# Substitutions in a minibinder against a Segatella copri endonuclease domain

The target is a PD(D/E)XK endonuclease domain-containing protein from Segatella copri, possibly represented here by a single domain. Its binding site combines loops, strands and a little helix, and displays several lysines.

Target sequence: MKKLANIDIGLCGEYYVCAQMHLKGWTASMTLKNYPGIDILGYNPTENKRTEIQVKTGQNKYTVLTGLNTDNFNKSIGSITQPYVFVHLLDDDNIECYILTSADFVSLSKSVYSKMSTVTQGKTAPIKFKWSDLQQYKNKWNNLW

Starting binder, 63 residues: QREKPLTEEEIADIIGFAINEAYNDFVEEYGLSALKSKEGRAEALDMIKGSLDDVFQFVEENQ

Predicted complex (target, then binder):
Amino acid sequence: MKKLANIDIGLCGEYYVCAQMHLKGWTASMTLKNYPGIDILGYNPTENKRTEIQVKTGQNKYTVLTGLNTDNFNKSIGSITQPYVFVHLLDDDNIECYILTSADFVSLSKSVYSKMSTVTQGKTAPIKFKWSDLQQYKNKWNNLW
Amino acid sequence: QREKPLTEEEIADIIGFAINEAYNDFVEEYGLSALKSKEGRAEALDMIKGSLDDVFQFVEENQ
């Protein structure tokens, strides 16, 4: 797959997740641009559930950005209440999704942060997940409710 | 979300962290002996490039 501009990567992931949610019985819509922390609003009428999710998308073979960084990590992590969907754009016809509850996202984020050096923790650095660490969440769409 | 754009010093630090992180990840996954082959060196370069791509995406997002 050709490397996309960063804005196109994000939009591609969000549109793909919306499509997947509709196929699975959700009514889903994207939030307005620059709405902090929430990319998609969903309602599942069968389960009578609502969800507000953040989508993070990447083409990188190894890792994906979480949207968190080491600066004020304890404050940032404490504000996370929404589930996350990570989207791996492998090829035009090979897109994988990994669905984490807010608790799973917080737990994995804390694990990644705790393994960083104290020097890195004292600076500003992005927090990212390895795709290999997300495999247990592959296609776990029931984590949205 | 950051309140301020990243400084030049912060960007330089993040680049250094990213290269070291990618090297450590390569060694953990493949072992140092993988660097003896062209294929292993290509994989190491690919991992380092991916890590730097992440850094530059992060810089762009924190302007």
């Amino acid at each position: 797959m050709k490397k996309l501009a960063n804005i196109d990567i994000g939009l591609c992931g969000e549109y793909y997740v919306c499509a997947q949610m509709h196929l699975k019985g959700w009514t889903a819509s994207m939030t307005l641009k620059n709405y902090p922390g929430i990319d998609i609003l969903g309602y599942n009428p069968t389960e009578n559930k609502r969800t507000e999710i953040q989508v993070k998308t990447g083409q990188n073979k190894y890792t994906v950005l979480t949207g968190l960084n080491t600066d004020n990590f304890n404050k940032s992590i404490g504000s996370i209440t929404q589930p996350y969907v990570f989207v791996h754009l492998l090829d035009d016809d090979n897109i994988e999704c990994y669905i984490l509850t807010s608790a799973d996202f917080v737990s994995l984020s804390k694990s990644v942060y705790s393994k960083m050096s104290t020097v890195t923790q004292g600076k500003t650095a992005p927090i990212k997940f390895k795709w290999s660490d997300l495999q247990q969440y592959k296609n776990k769409w029931n984590n949205l409710w | 979300q950051r309140e301020k754009p990243l400084t030049e010093e912060e960007i330089a630090d993040i680049i250094g962290f990213a290269i070291n992180e990618a090297y450590n990840d390569f060694v953990e996954e493949y072992g140092l002996s993988a660097l003896k082959s062209k294929e292993g060196r290509a994989e190491a370069l690919d991992m380092i490039k991916g890590s730097l791509d992440d850094v530059f995406q992060f810089v762009e997002e924190n302007q």

All structures and binding effects described here are computed, and only experiments could confirm them.

The binder meets the site mainly through helices 1 and 3. Substitutions are always in the binder, and target residues are identified as such. Each variant is built from and compared with the current lead, initially the starting design.

## E43D + F58L

This pair is predicted to diminish binding sharply. In the lead, E43 hydrogen-bonds to target Y62, and F58 rests against target N69, T124 and P126. Smaller side chains may fall short of these partners, but the variant yields no reliable bound structure to check.

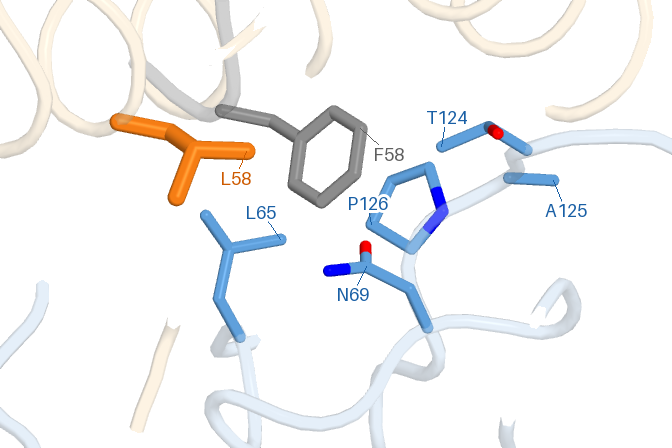
F58L is shown near target L65, N69 and T124 to P126, with the old side chain gray, the new one orange and target residues blue. The close-ups each come from a single predicted structure, whose polar contacts are dashed; the text follows the consensus of the predictions, so the two can differ.

## F17E + S51P + F58N

These substitutions are expected to reduce affinity greatly, and leave the binding mode uncertain. They remove both interface phenylalanines, including F17 against target V119, T120, K123 and A125. Proline also gives up the S51 hydrogen bond to target K128 and may distort helix 3.

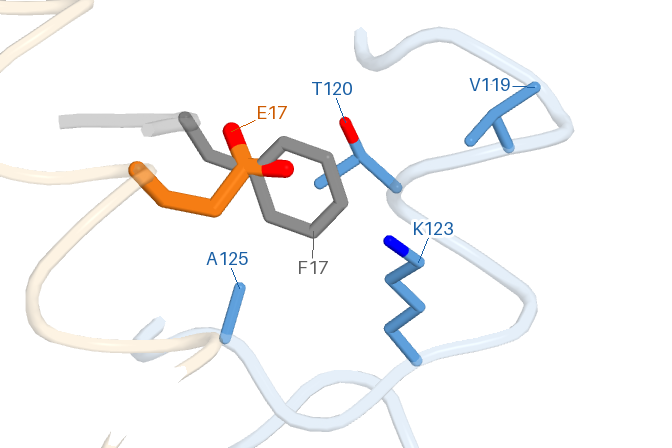
F17E is shown with target V119, T120, K123 and A125.

## I14L

I14L is predicted to leave binding essentially unchanged. Isoleucine touches target T124 and P126, whereas leucine touches A125, apparently an even trade of nonpolar contacts. Isoleucine stays.

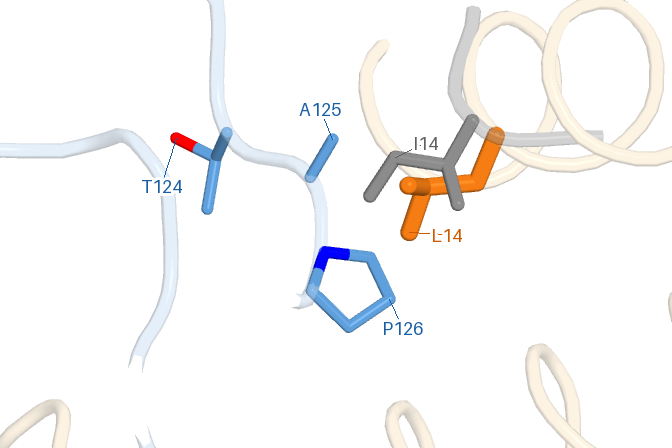
I14L is shown with target T124, A125 and P126.

## E9Q + E10T + Q57V

This combination is predicted to impair binding. Positions 9 and 10 are peripheral, and valine keeps the contacts of Q57 with target N6 and L65. The cost may be indirect, since D54 loses its salt bridge to target K128 and E60 its hydrogen bond to target N6.

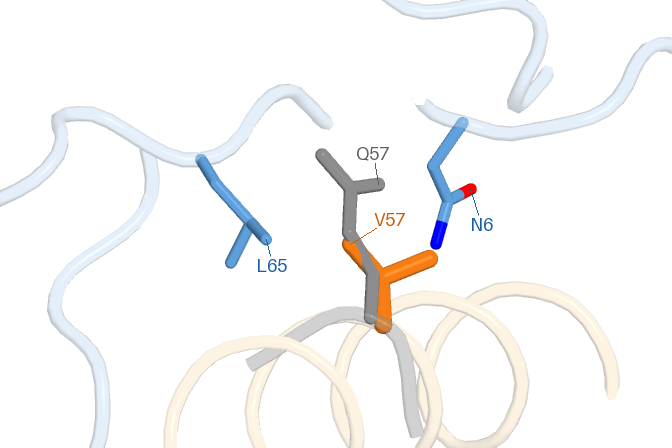
Q57V is shown with target N6 and L65.

## E28Y + M47I + D54N

The trio is predicted to destabilize the complex severely, and no dependable structure emerges. It removes the charges that pair E28 with target K130 and D54 with target K128, and reshapes the side chain lying against target Y62. Any of these could contribute.

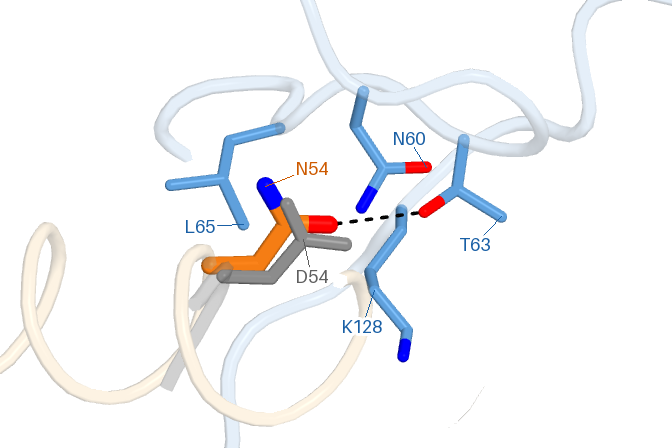
D54N is shown with target N60, T63, L65 and K128.

## G50A

G50A is predicted to boost binding. Glycine, in helix 3, offers only a backbone hydrogen bond to target N60, while alanine nestles against target N60 and Y62. Its methyl group probably fills a small gap, and alanine also favors helix formation. This variant becomes the current lead.

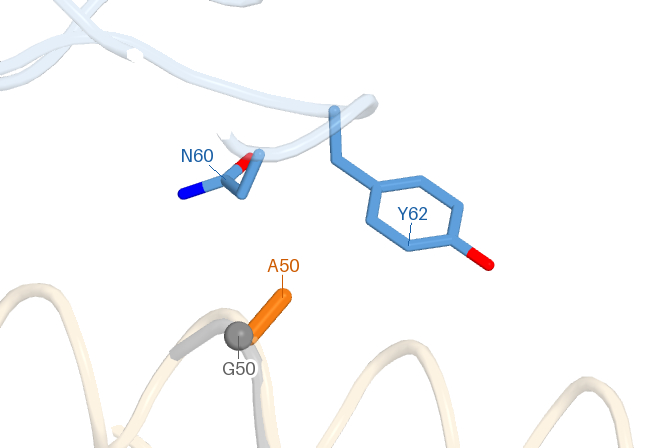
G50A is shown with target N60 and Y62.

## D13E + A50V

Together these are expected to reduce affinity substantially. E13 preserves the salt bridge to target K123, and V50 still touches target N60 and Y62, but D46 no longer lies against that tyrosine. Branched valine may crowd a space that fits alanine, although D13E could share the blame.

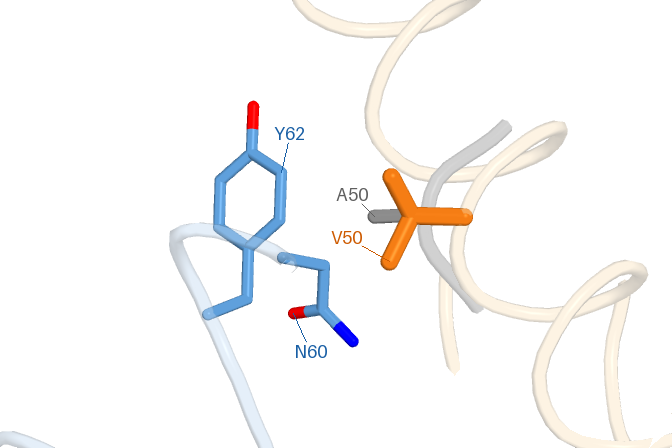
A50V is shown with target N60 and Y62.

## R2T + L6Q + S51E

A large loss of binding is predicted for this variant, whose placement is unresolved. In the lead, loop residues R2 and L6 touch target T124, R2 pairs with target D71, and S51 hydrogen-bonds to target K128. Weaker loop contacts or a bulkier residue at 51 could be responsible.

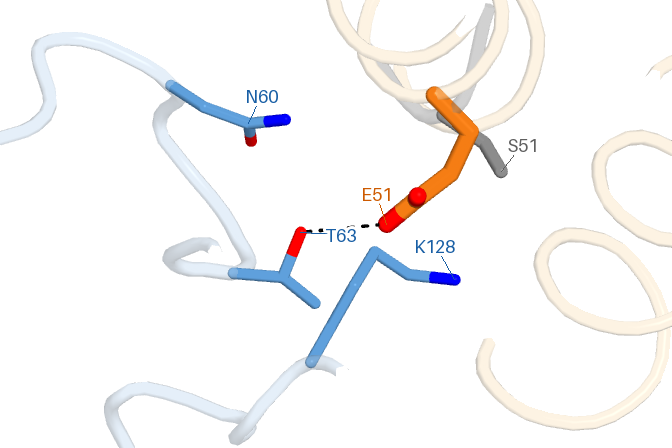
S51E is shown with target N60, T63 and K128.

## I14A + E21S + D54N

These changes are predicted to diminish binding. A14 only grazes target T124 and P126. Asparagine at 54 retains the hydrogen bonds to target N60 and T63, but target K128 loses its salt bridges to both E21 and D54. Hydrogen bonding alone seems unable to offset the lost charge pairing and nonpolar contact.

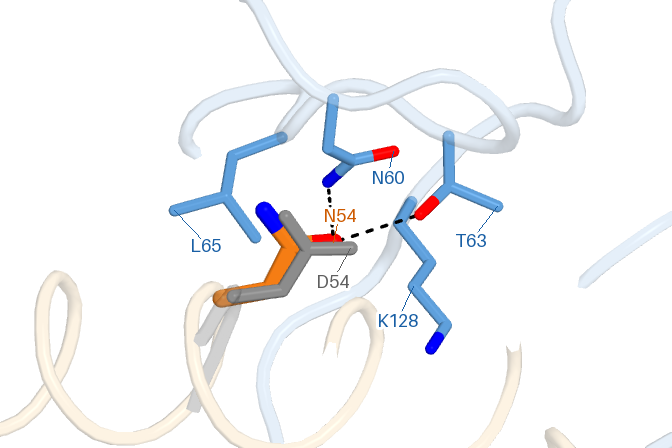
D54N is shown with target N60, T63, L65 and K128.

## I14L + Q57E

This pair is expected to enhance affinity. Leucine again moves to target A125, and E57 keeps contact with target L65 while leaving N6. F17 shifts from target V119 and K123 toward M116 and P126, and the A50 backbone hydrogen-bonds to target N60. I14L alone was neutral before G50A, so the gain may reflect Q57E or the combination. Both substitutions enter the current lead.

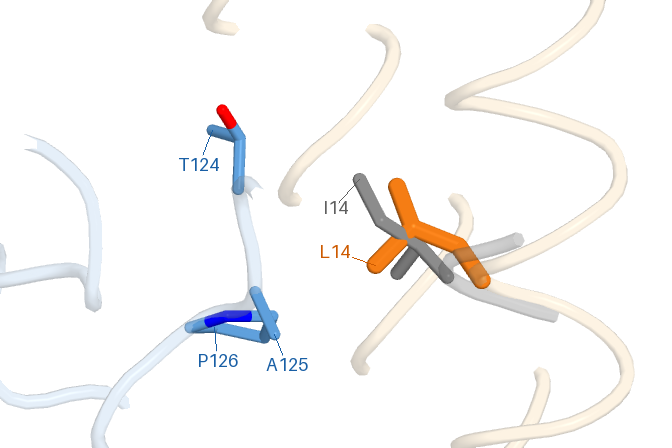
I14L is shown with target T124, A125 and P126.

## E21K + E43S + F58E

This set is predicted to impair binding severely, with no trustworthy arrangement of the partners. It places a positive charge near target K128, removes the acid through which E43 now pairs with target K61, and swaps the F58 ring for a carboxylate. Each change plausibly suits its surroundings poorly.

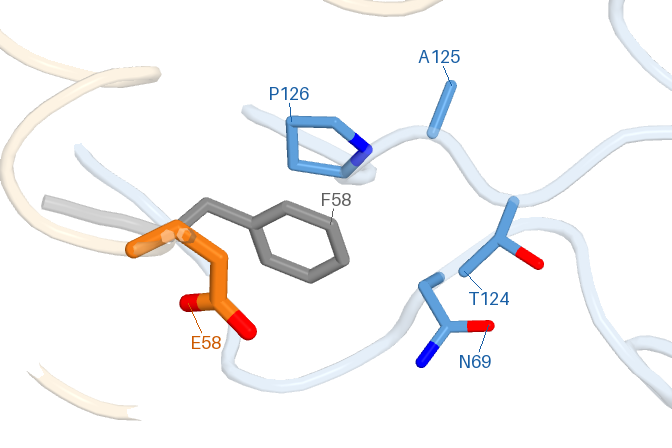
F58E is shown with target N69 and T124 to P126, the variant overlaid on the earlier design's pose.

## E9K + L14T

The complex is predicted to be destabilized by this pair. Position 9, previously without lasting contact, now brings a positive charge close to target K123. T14 trades contact with target A125 for a hydrogen bond to the target T124 backbone, and F17 leaves target M116, A125 and P126. Repulsion and altered packing may both matter.

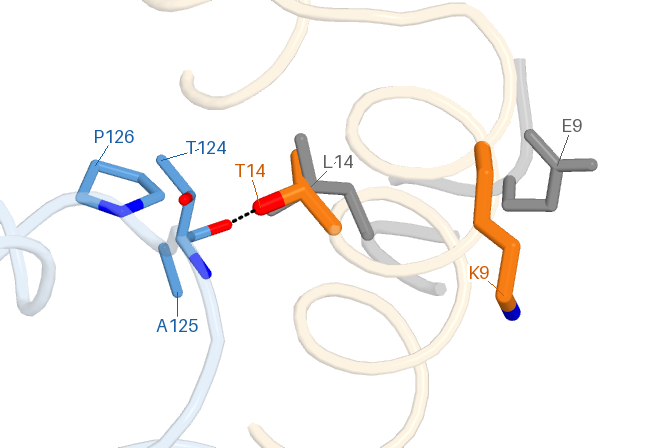
L14T and E9K are shown with target T124, A125 and P126.

## D46F + D54Q

Affinity is expected to fall steeply with these substitutions. F46 lies against target K61 and Y62 but cannot reproduce the aspartate's salt bridge and hydrogen bond to them. Q54 touches target N60 and T63 to L65, yet loses the salt bridge to target K128. Broader contact appears a poor replacement for well-placed charges.

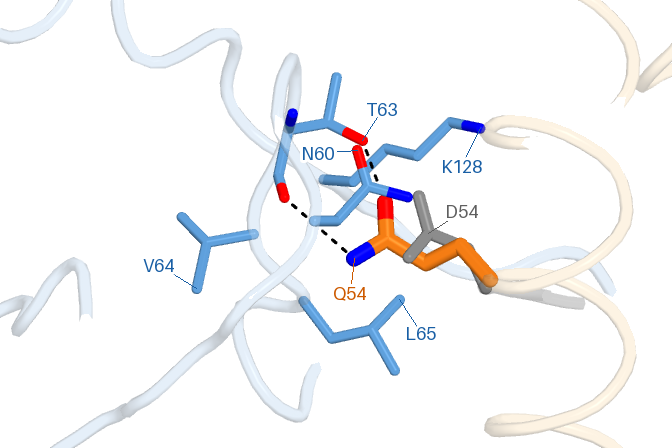
D54Q is shown with target N60, T63, V64, L65 and K128.

## S51D + F58R

This pair is predicted to diminish binding greatly. D51 gains a salt bridge to target K128 and hydrogen bonds to target N60 and T63, but the binder shifts and R58 makes no lasting contact. L6, L14 and D54 also lose interactions, suggesting that the new polar bonds cannot compensate for the displacement.

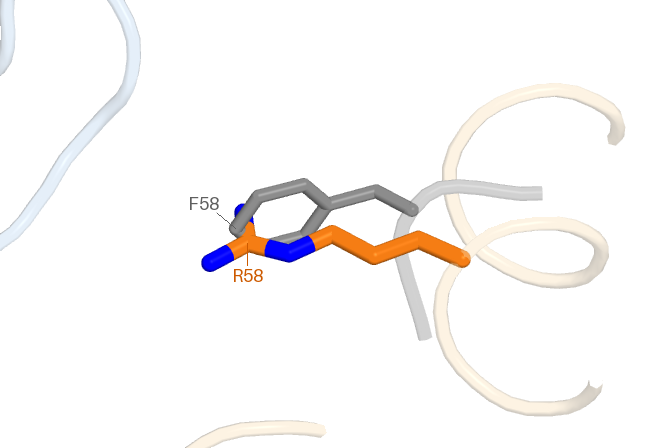
F58R is shown with the old binder overlaid on the new pose, with no target residue near enough to draw.

## E10I + D46E + D54L

A strong destabilization of the complex is predicted here. I10 gains contact with target T124, while E46 still pairs with target K61 but releases Y62. L54 sits among the same target residues as aspartate, N60, T63 and K128, without their hydrogen bonds or salt bridge. Leucine probably leaves these polar groups unsatisfied.

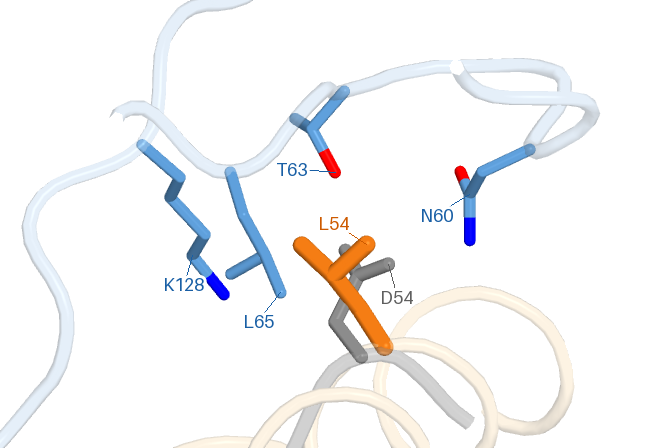
D54L is shown with target N60, T63, L65 and K128.

## D13S + E21Q + F58N

These substitutions are predicted to impair binding markedly. S13 loses the salt bridge to target K123, Q21 remains marginal, and N58 abandons the target surface that phenylalanine covered. The binder shifts, as it does in the F58R variant, which hints that the ring helps hold it in position.

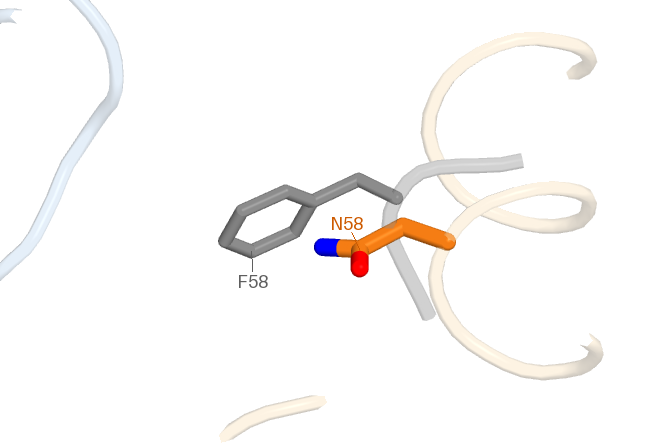
F58N is shown with the old binder overlaid on the new pose, with no target residue near enough to draw.

## G16P + S37T + E57T

This combination is predicted to improve binding. Position 16 in helix 1 and position 37 in a loop make no lasting target contact before or after, and T57 touches target L65 just as glutamate does. The contacts do not explain the gain. All three substitutions are kept.

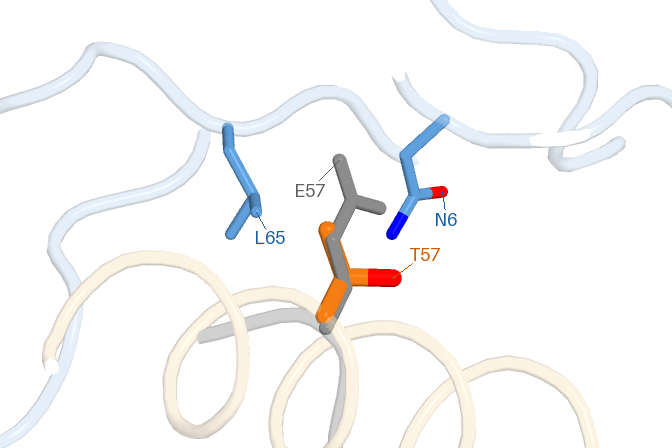
E57T is shown with target N6 and L65.

## The resulting design

The best design carries I14L + G16P + S37T + G50A + Q57T. It is expected to bind far better than the starting design, and its interface is modelled with confidence.

Final binder: QREKPLTEEEIADLIPFAINEAYNDFVEEYGLSALKTKEGRAEALDMIKASLDDVFTFVEENQ

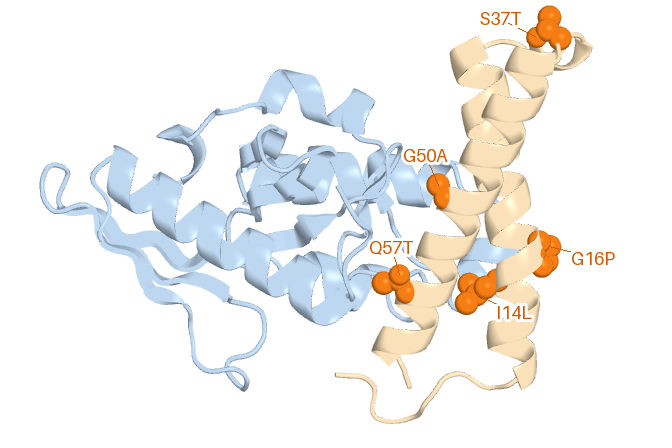
The final complex is shown with the target pale blue, the binder pale orange and the side chains that differ from the start as orange spheres.

## What the target wants from a binder

The predictions favor nonpolar contact around the target loop from T124 to P126, supplied by phenylalanines at binder positions 17 and 58 and leucine or isoleucine at 14. Beside target N60 and Y62, binder position 50 does best with alanine, the clearest preference because it was tested alone. Position 57, against target L65, accommodates glutamine, glutamate or threonine.

They also favor acidic side chains facing the target's lysines: D13 for K123, E28 for K130, E43 for K61, D53 for K3 and especially D54, which pairs with K128 while hydrogen-bonding to target N60 and T63. D46 and M47 cover target Y62, and a small serine at 51 hydrogen-bonds to target K128.

The changes to avoid are replacing F58, removing the charge of D54, enlarging A50 or S51, and putting lysine near the target's own lysines. These cautions come from variants with several substitutions, so the individual costs remain inferred.